Editing a nanobody against the flagellar protein FliT

The starting design is a nanobody of 114 residues that sits against a helical surface of FliT, a flagellar protein from unclassified Candidatus Arthromitus. All structures here are computer models, and the effects on binding are predicted from them, not measured.

Target sequence: MEELVYNQLKIFKDLTMRIIDAVNFEDTELVLDLMDERQIILNELDGCDKDVLIKCANDLDIIKMDLLLESLMKNKISDIYNEIKNISRERKTVQAYNNNNSSNYSAFVYEV

Starting design: QVQLVESGGGLVQAGGSLRLSCAASGSISNAKRLGWYRQAPGKQRELVAAIYKHAGTLYADSVKGRFTLSRDNAKNTVYLQMNSLKPEDTAVYYCNVQLRNEYWGQGTQVTVSS

The two are predicted to dock like this:
Amino acid sequence: MEELVYNQLKIFKDLTMRIIDAVNFEDTELVLDLMDERQIILNELDGCDKDVLIKCANDLDIIKMDLLLESLMKNKISDIYNEIKNISRERKTVQAYNNNNSSNYSAFVYEV
Amino acid sequence: QVQLVESGGGLVQAGGSLRLSCAASGSISNAKRLGWYRQAPGKQRELVAAIYKHAGTLYADSVKGRFTLSRDNAKNTVYLQMNSLKPEDTAVYYCNVQLRNEYWGQGTQVTVSS
Repeated sequence: MEELVYNQLKIFKDLTMRIIDAVNFEDTELVLDLMDERQIILNELDGCDKDVLIKCANDLDIIKMDLLLESLMKNKISDIYNEIKNISRERKTVQAYNNNNSSNYSAFVYEV
Repeated sequence: QVQLVESGGGLVQAGGSLRLSCAASGSISNAKRLGWYRQAPGKQRELVAAIYKHAGTLYADSVKGRFTLSRDNAKNTVYLQMNSLKPEDTAVYYCNVQLRNEYWGQGTQVTVSS
């Protein structure tokens, strides 16, 4: 029982390390596939004794690995979000330029 | 949609062997996880053995060394070889395949008499 939970969390940890590598290599399809496998392990551990789960997670240093992955993913999401904002600004600039060609006077008033 | 059909269950004396088969109606080569669960009367369903796409094969402690999980991707079939069977192995055994969706077989009864 405790050995099974330990081995399941060992798989979870290995999957987490592989996700970190895949994020660094920008292999998005592999990242998603590995995250799905990791979620499958979490679902298998649902209903497990919380004290056993916490002990095994501590023994395997899983919290530290999850914090590392979380930080890496936050940085990637932030990069994607900033790119979307840049695209939106480019679209607004194009629309303002097109509107300025048809309403040049108004564009000068609101440029700032 | 994938359909799973189990076979190979039955009545066997303690110390005996059975081989369970699970035939899938579609490809299982890209399954994220595949294997077998079991449920004894009055107990919750438990994992028996699973193959993970990127992490190998895991066995429950109670069956380690006695059961062997394998697959034949060309036949879209999952196997469970059960040796040295014990009365405690008596349960309904369910094939499970996790692709994009999760699929379950109907179950096959294994009964081990003392």

Numbering runs sequentially along each chain and follows no antibody scheme. The binder's CDR2 loop makes most of the contacts: Y52 lies against target I11, I41 and E44, H54 against target L30, D33, L34 and E37, and L58 against target L4, N7, Q8 and I11. Binder K53, with K32 and R33 from CDR1, forms salt bridges to the target's acidic side chains. Binder Q98, in CDR3, touches target I40, and framework residue D61 sits near the like charge of target E3.

Each mutant of the binder is compared with the baseline, meaning the best design so far.

Is the binder predicted to bind the target better with H to K at position 54?

Result: No, far worse, so H54 stays. Histidine rests against target L30 and L34 and hydrogen bonds to target E37, while the lysine mutant cannot be placed reliably. Despite the acids nearby, a flexible charged chain seems a poor substitute for a flat ring.

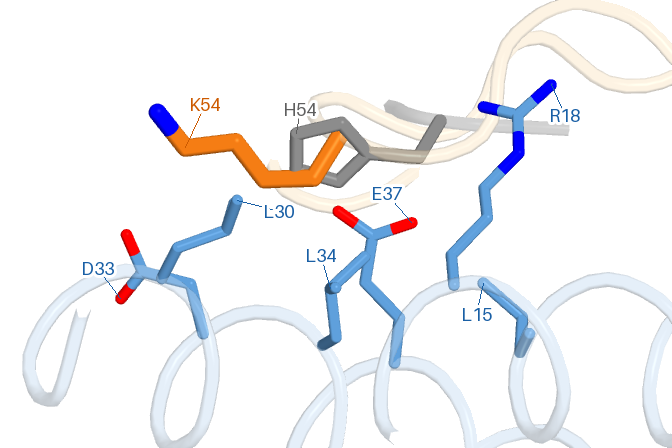
H to K at position 54, with the old side chain gray, the new one orange, and target residues including L30, L34 and E37 blue. Dashes in these pictures mark polar contacts in a single prediction; a bond that most other predictions lack is treated as absent in the text.

Does L to Q at position 58 leave the target bound more firmly in the model?

Result: No, far less firmly, and the edit is dropped. Leucine's contacts include the hydrophobic target residues L4 and I11. With glutamine no dependable binding arrangement emerges, which suggests that a polar amide suits this patch poorly.

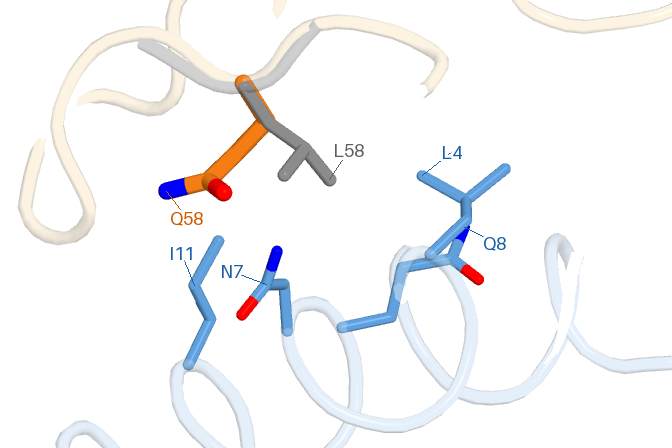
L to Q at position 58, overlaid on the baseline pose beside target L4, N7, Q8 and I11.

Does the version with R to K at position 33 and H to W at position 54 have improved predicted binding?

Result: Yes, binding improves, and both edits enter the baseline. Binder K33 keeps the salt bridge to target E44 but gives up arginine's contact with target I40. Binder W54 keeps histidine's packing partners and its backbone hydrogen bonds with target R18 and E37, while its other hydrogen bond moves from E37 to D33. The larger ring may cover the target's leucines better, but this mutant cannot separate the two edits.

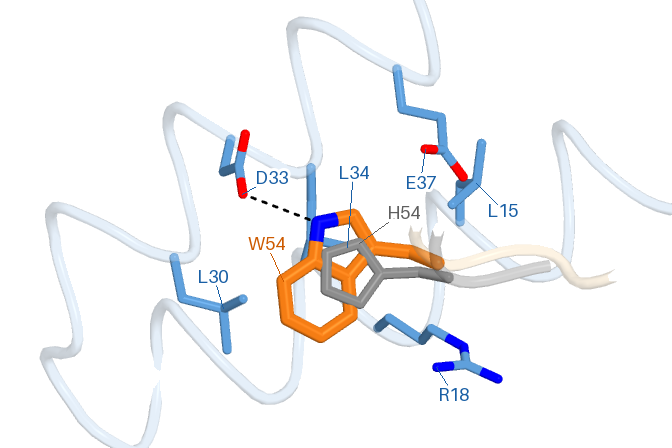
H to W at position 54, beside target R18, L30, D33, L34 and E37.

Is the binder expected to bind better with L to M at position 58?

Result: Yes, better, and M58 is carried forward. Leucine touches target L4 and I11, methionine only I11. Elsewhere, binder Y52 and A55 lose contact with I11, while binder Y52 and D61 gain hydrogen bonds to target Q8 and N7, respectively. A flexible side chain that is still hydrophobic may let its neighbours settle more favorably.

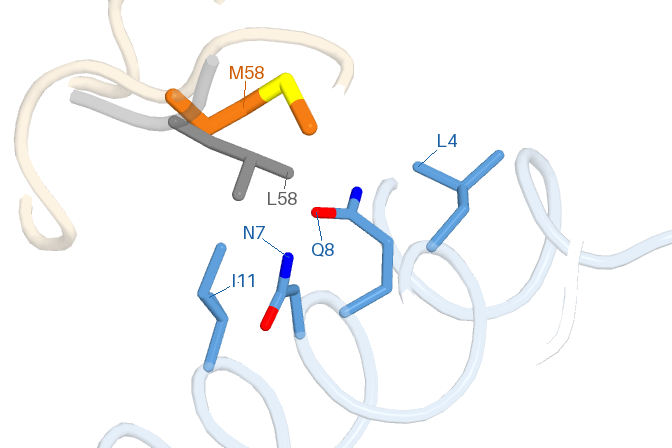
L to M at position 58, beside target L4, N7, Q8 and I11.

Does Y to S at position 52 give a firmer predicted hold than the baseline has?

Result: No, a far weaker one, so Y52 stays. Tyrosine hydrogen bonds to target Q8 and E44 and lies against E37, I41 and E44. Serine is probably too short to span these residues, and the mutant has no convincing fit.

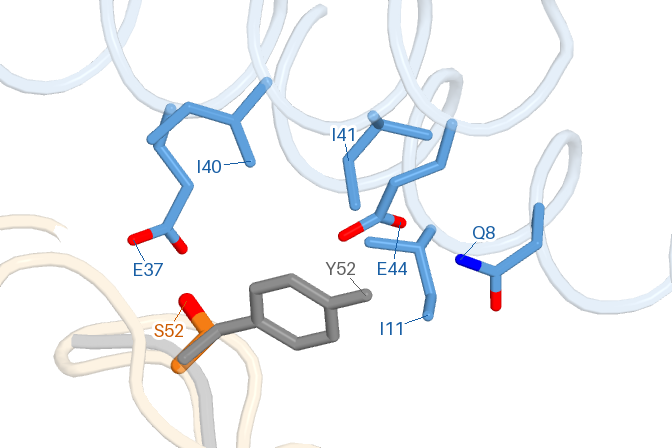
Y to S at position 52, overlaid on the baseline pose near target Q8, I41 and E44.

Does computed binding improve with Y to Q at position 52 and K to R at position 53?

Result: No, it declines sharply, and neither edit is kept. In the baseline, binder Y52 links target Q8 and E44, and binder K53 forms a salt bridge with target D33. The mutant's placement is uncertain. Since arginine preserves the charge, the lost ring is the likelier cause, though neither edit is tested alone.

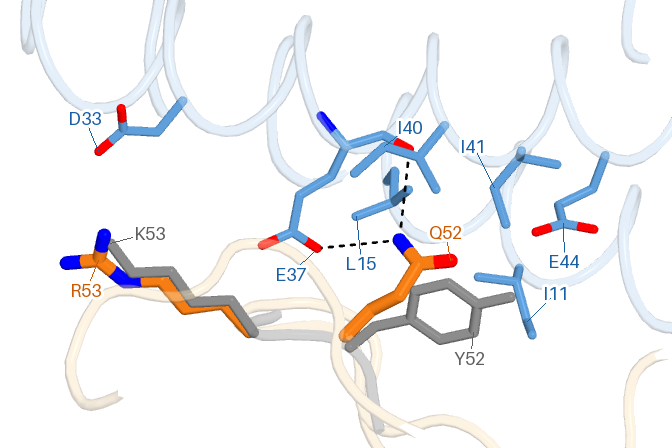
Y to Q at position 52 and K to R at position 53, near target D33, E37, I41 and E44.

Does the modelled binder bind better with W to H at position 54?

Result: No, worse, so W54 remains. Histidine keeps the backbone bonds and the contacts with target L30, L34 and E37, but lacks the hydrogen bond to target D33. This reversal isolates a benefit from tryptophan, perhaps due to that bond or to its broader surface.

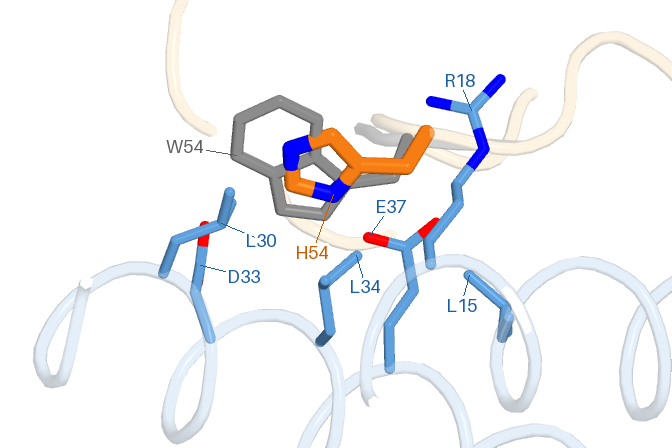
W to H at position 54, beside target L30, D33, L34 and E37.

Is A to K at position 55 predicted to leave the target bound more firmly?

Result: No, far less firmly, and the baseline stands. Alanine makes a backbone hydrogen bond with target E37, whereas the lysine mutant finds no reliable position. A long, positive side chain may be unwelcome near the target's hydrophobic I11 and L15.

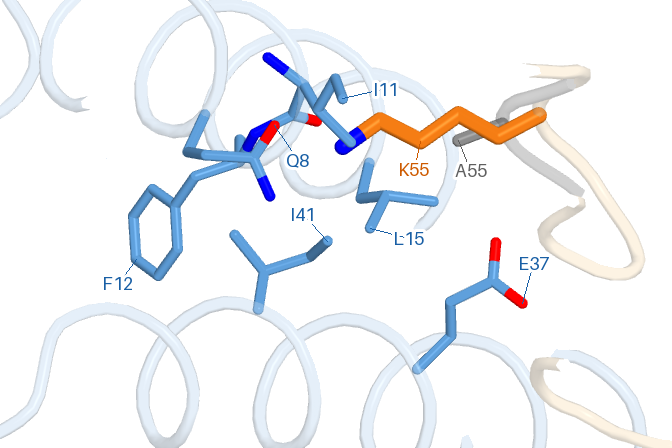
A to K at position 55, overlaid on the baseline pose near target I11, L15, E37 and I41.

Compared with the baseline, does Q to V at position 98 improve predicted binding?

Result: Yes, it improves, and V98 is adopted. Glutamine rests against target I40, which valine only grazes, and binder W54 loses its hydrogen bond to target D33. These contacts do not explain the gain.

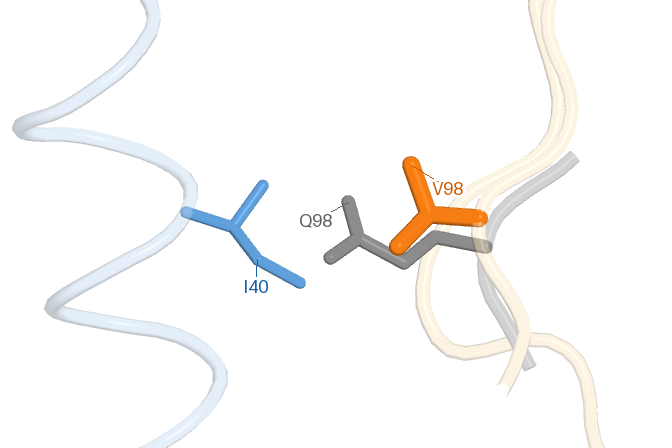
Q to V at position 98, beside target I40.

Is the binder predicted to bind better with A to S at position 55?

Result: Yes, better, and S55 joins the baseline. Serine keeps alanine's backbone hydrogen bond with target E37 and adds one through its hydroxyl. That extra bond to the acidic residue plausibly accounts for the gain.

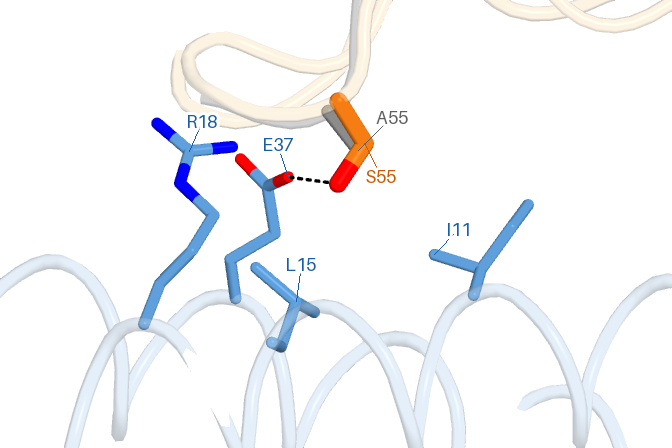
A to S at position 55, beside target I11, L15, R18 and E37.

Does S to G at position 55 leave the target bound more firmly in the model?

Result: No, far less firmly, so the edit is discarded. The backbone bond with target E37 survives, but the hydroxyl's bond is gone. Glycine may also loosen the loop, and a regained hydrogen bond from binder W54 to target D33 does not compensate.

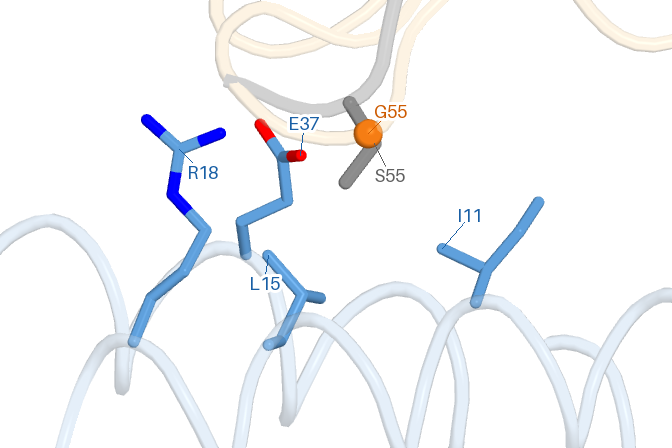
S to G at position 55, beside target I11, L15, R18 and E37.

Does the version with Y to G at position 52 have improved computed binding?

Result: No, binding declines steeply, and Y52 is retained. Glycine removes both the ring that lies on target I41 and the hydroxyl available to target Q8 and E44. That probably leaves a gap, and no trustworthy complex emerges.

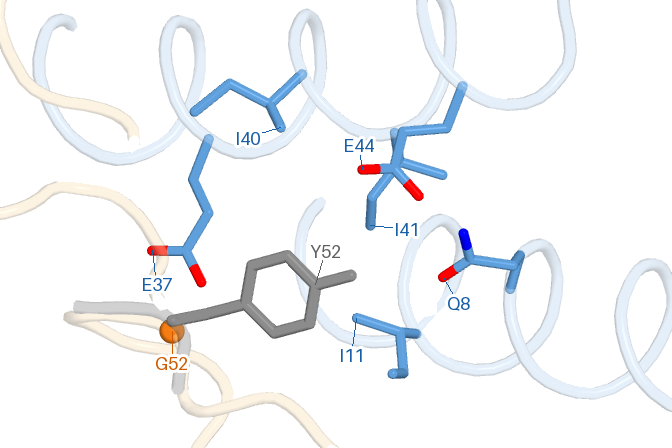
Y to G at position 52, near target Q8, E37, I41 and E44.

Is the binder expected to bind better with K to I at position 32 and W to H at position 54?

Result: No, worse, and both edits are dropped. Isoleucine still touches target I40 and adds E37, but cannot make lysine's salt bridge to target D36. Histidine gains a hydrogen bond to target D33 and loses contact with L30. It is already unfavorable alone, so the cost of losing the salt bridge is unclear.

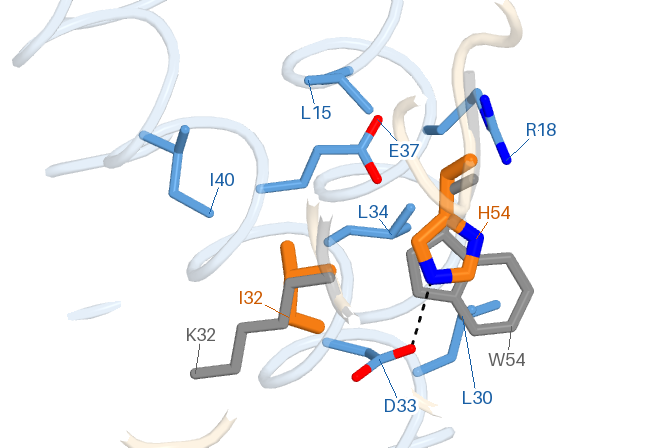
K to I at position 32 and W to H at position 54, near target L30, D33, E37 and I40.

Does Y to N at position 52 give a firmer predicted hold on the target?

Result: No, a far weaker one, and the baseline is unchanged. Asparagine can form hydrogen bonds, but probably lacks the reach and surface to replace tyrosine between target Q8, I41 and E44. The model cannot seat this mutant with confidence.

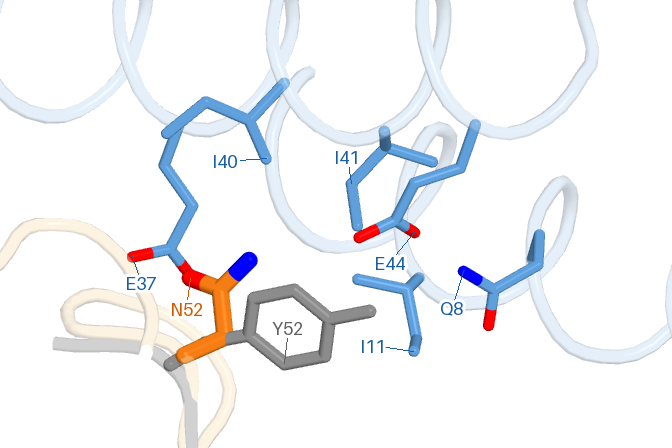
Y to N at position 52, overlaid on the baseline pose near target Q8, I41 and E44.

Against the baseline, does predicted binding improve with S to Y at position 55?

Result: Yes, it improves, and Y55 is kept. Tyrosine preserves the backbone bond with target E37 and trades serine's side-chain bond for packing against target I11 and D14. The added surface seems to outweigh both that loss and the loss of binder K53's salt bridge to target D33.

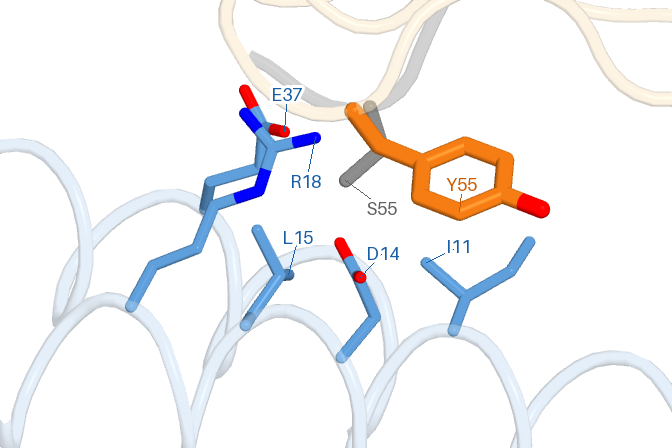
S to Y at position 55, beside target I11, D14 and E37.

Does the modelled binder bind better with Y to R at position 55?

Result: No, far worse, so Y55 stays. Arginine loses target D14, though it touches I11, E37 and I41 and forms a salt bridge with E44. Meanwhile binder Y52 loses its hydrogen bond to target Q8 and its contact with I41. Arginine appears to intrude on that neighbour's site, costing more than the salt bridge earns.

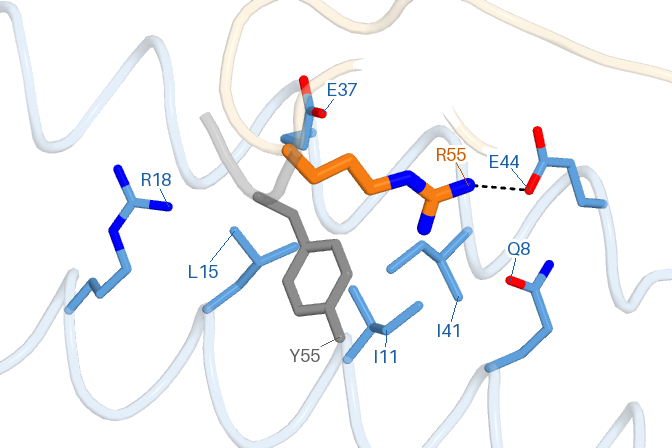
Y to R at position 55, near target I11, E37, I41 and E44.

Is Y to L at position 52 expected to leave the target bound more firmly?

Result: No, far less firmly, and the edit is set aside. Leucine touches only target E37, losing the bonds to Q8 and E44 and the packing against I41 and E44. Binder K32 also stops packing against target D36 and I40. Hydrophobic bulk alone seems insufficient here.

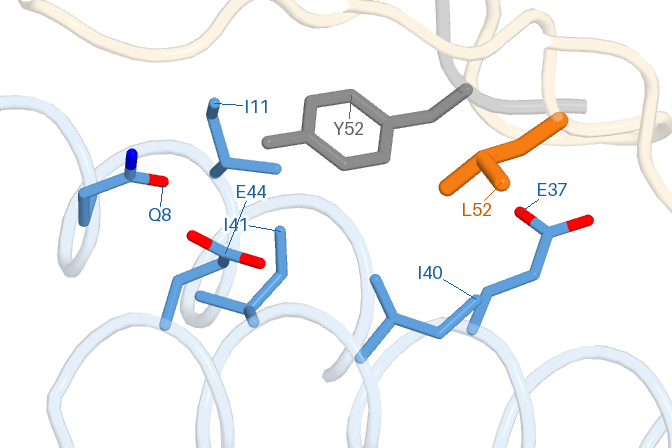
Y to L at position 52, near target Q8, E37, I41 and E44.

Does computed binding improve with Y to Q at position 52 and W to Y at position 54?

Result: No, it declines greatly, and neither edit is adopted. The baseline sets binder Y52 against target I41 and binder W54 against target L30 and L34, but the mutant has no dependable placement. The other replacements of Y52 point to that edit as the likely cause, leaving tyrosine at position 54 unjudged.

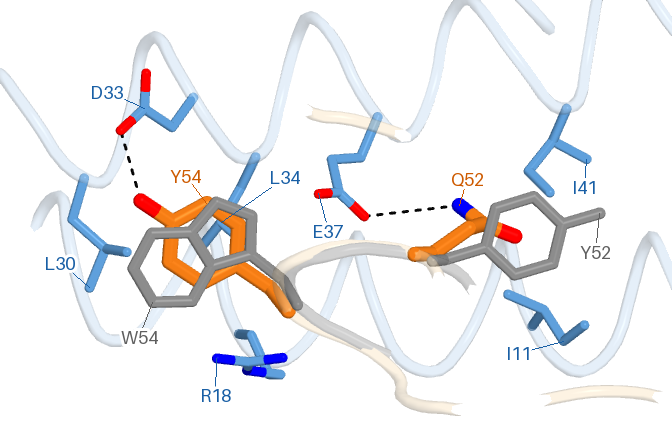
Y to Q at position 52 and W to Y at position 54, near target L30, L34, E37 and I41.

The best design overall carries R to K at position 33, H to W at position 54, A to Y at position 55 (by way of serine), L to M at position 58 and Q to V at position 98. It is predicted to bind far better than the start, with a confidently modelled interface.

Final design: QVQLVESGGGLVQAGGSLRLSCAASGSISNAKKLGWYRQAPGKQRELVAAIYKWYGTMYADSVKGRFTLSRDNAKNTVYLQMNSLKPEDTAVYYCNVVLRNEYWGQGTQVTVSS

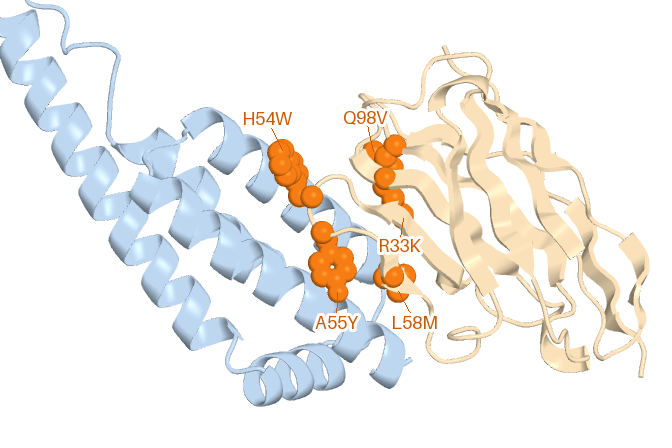
The whole final complex, with the target pale blue, the binder pale orange, and side chains that differ from the start as orange spheres.

What does this target want from a binder? The predictions favor an interface carried by aromatic side chains in CDR2: tyrosine at position 52 to link target Q8 and E44, tryptophan at 54 to cover target L30 and L34, and tyrosine at 55 to meet target I11 and D14. Backbone hydrogen bonds tie this loop to target E37. Around it, the favored design has methionine at 58 against target I11, valine at 98 for reasons that remain unclear, and lysines at 32 and 33 paired with target D36 and E44.

The predictions disfavor small or nonaromatic replacements at position 52, glycine at 55 and a polar amide at 58. Although the target surface is rich in acids, they also disfavor the positive side chains tried at 54 and 55, where large neutral rings fare best.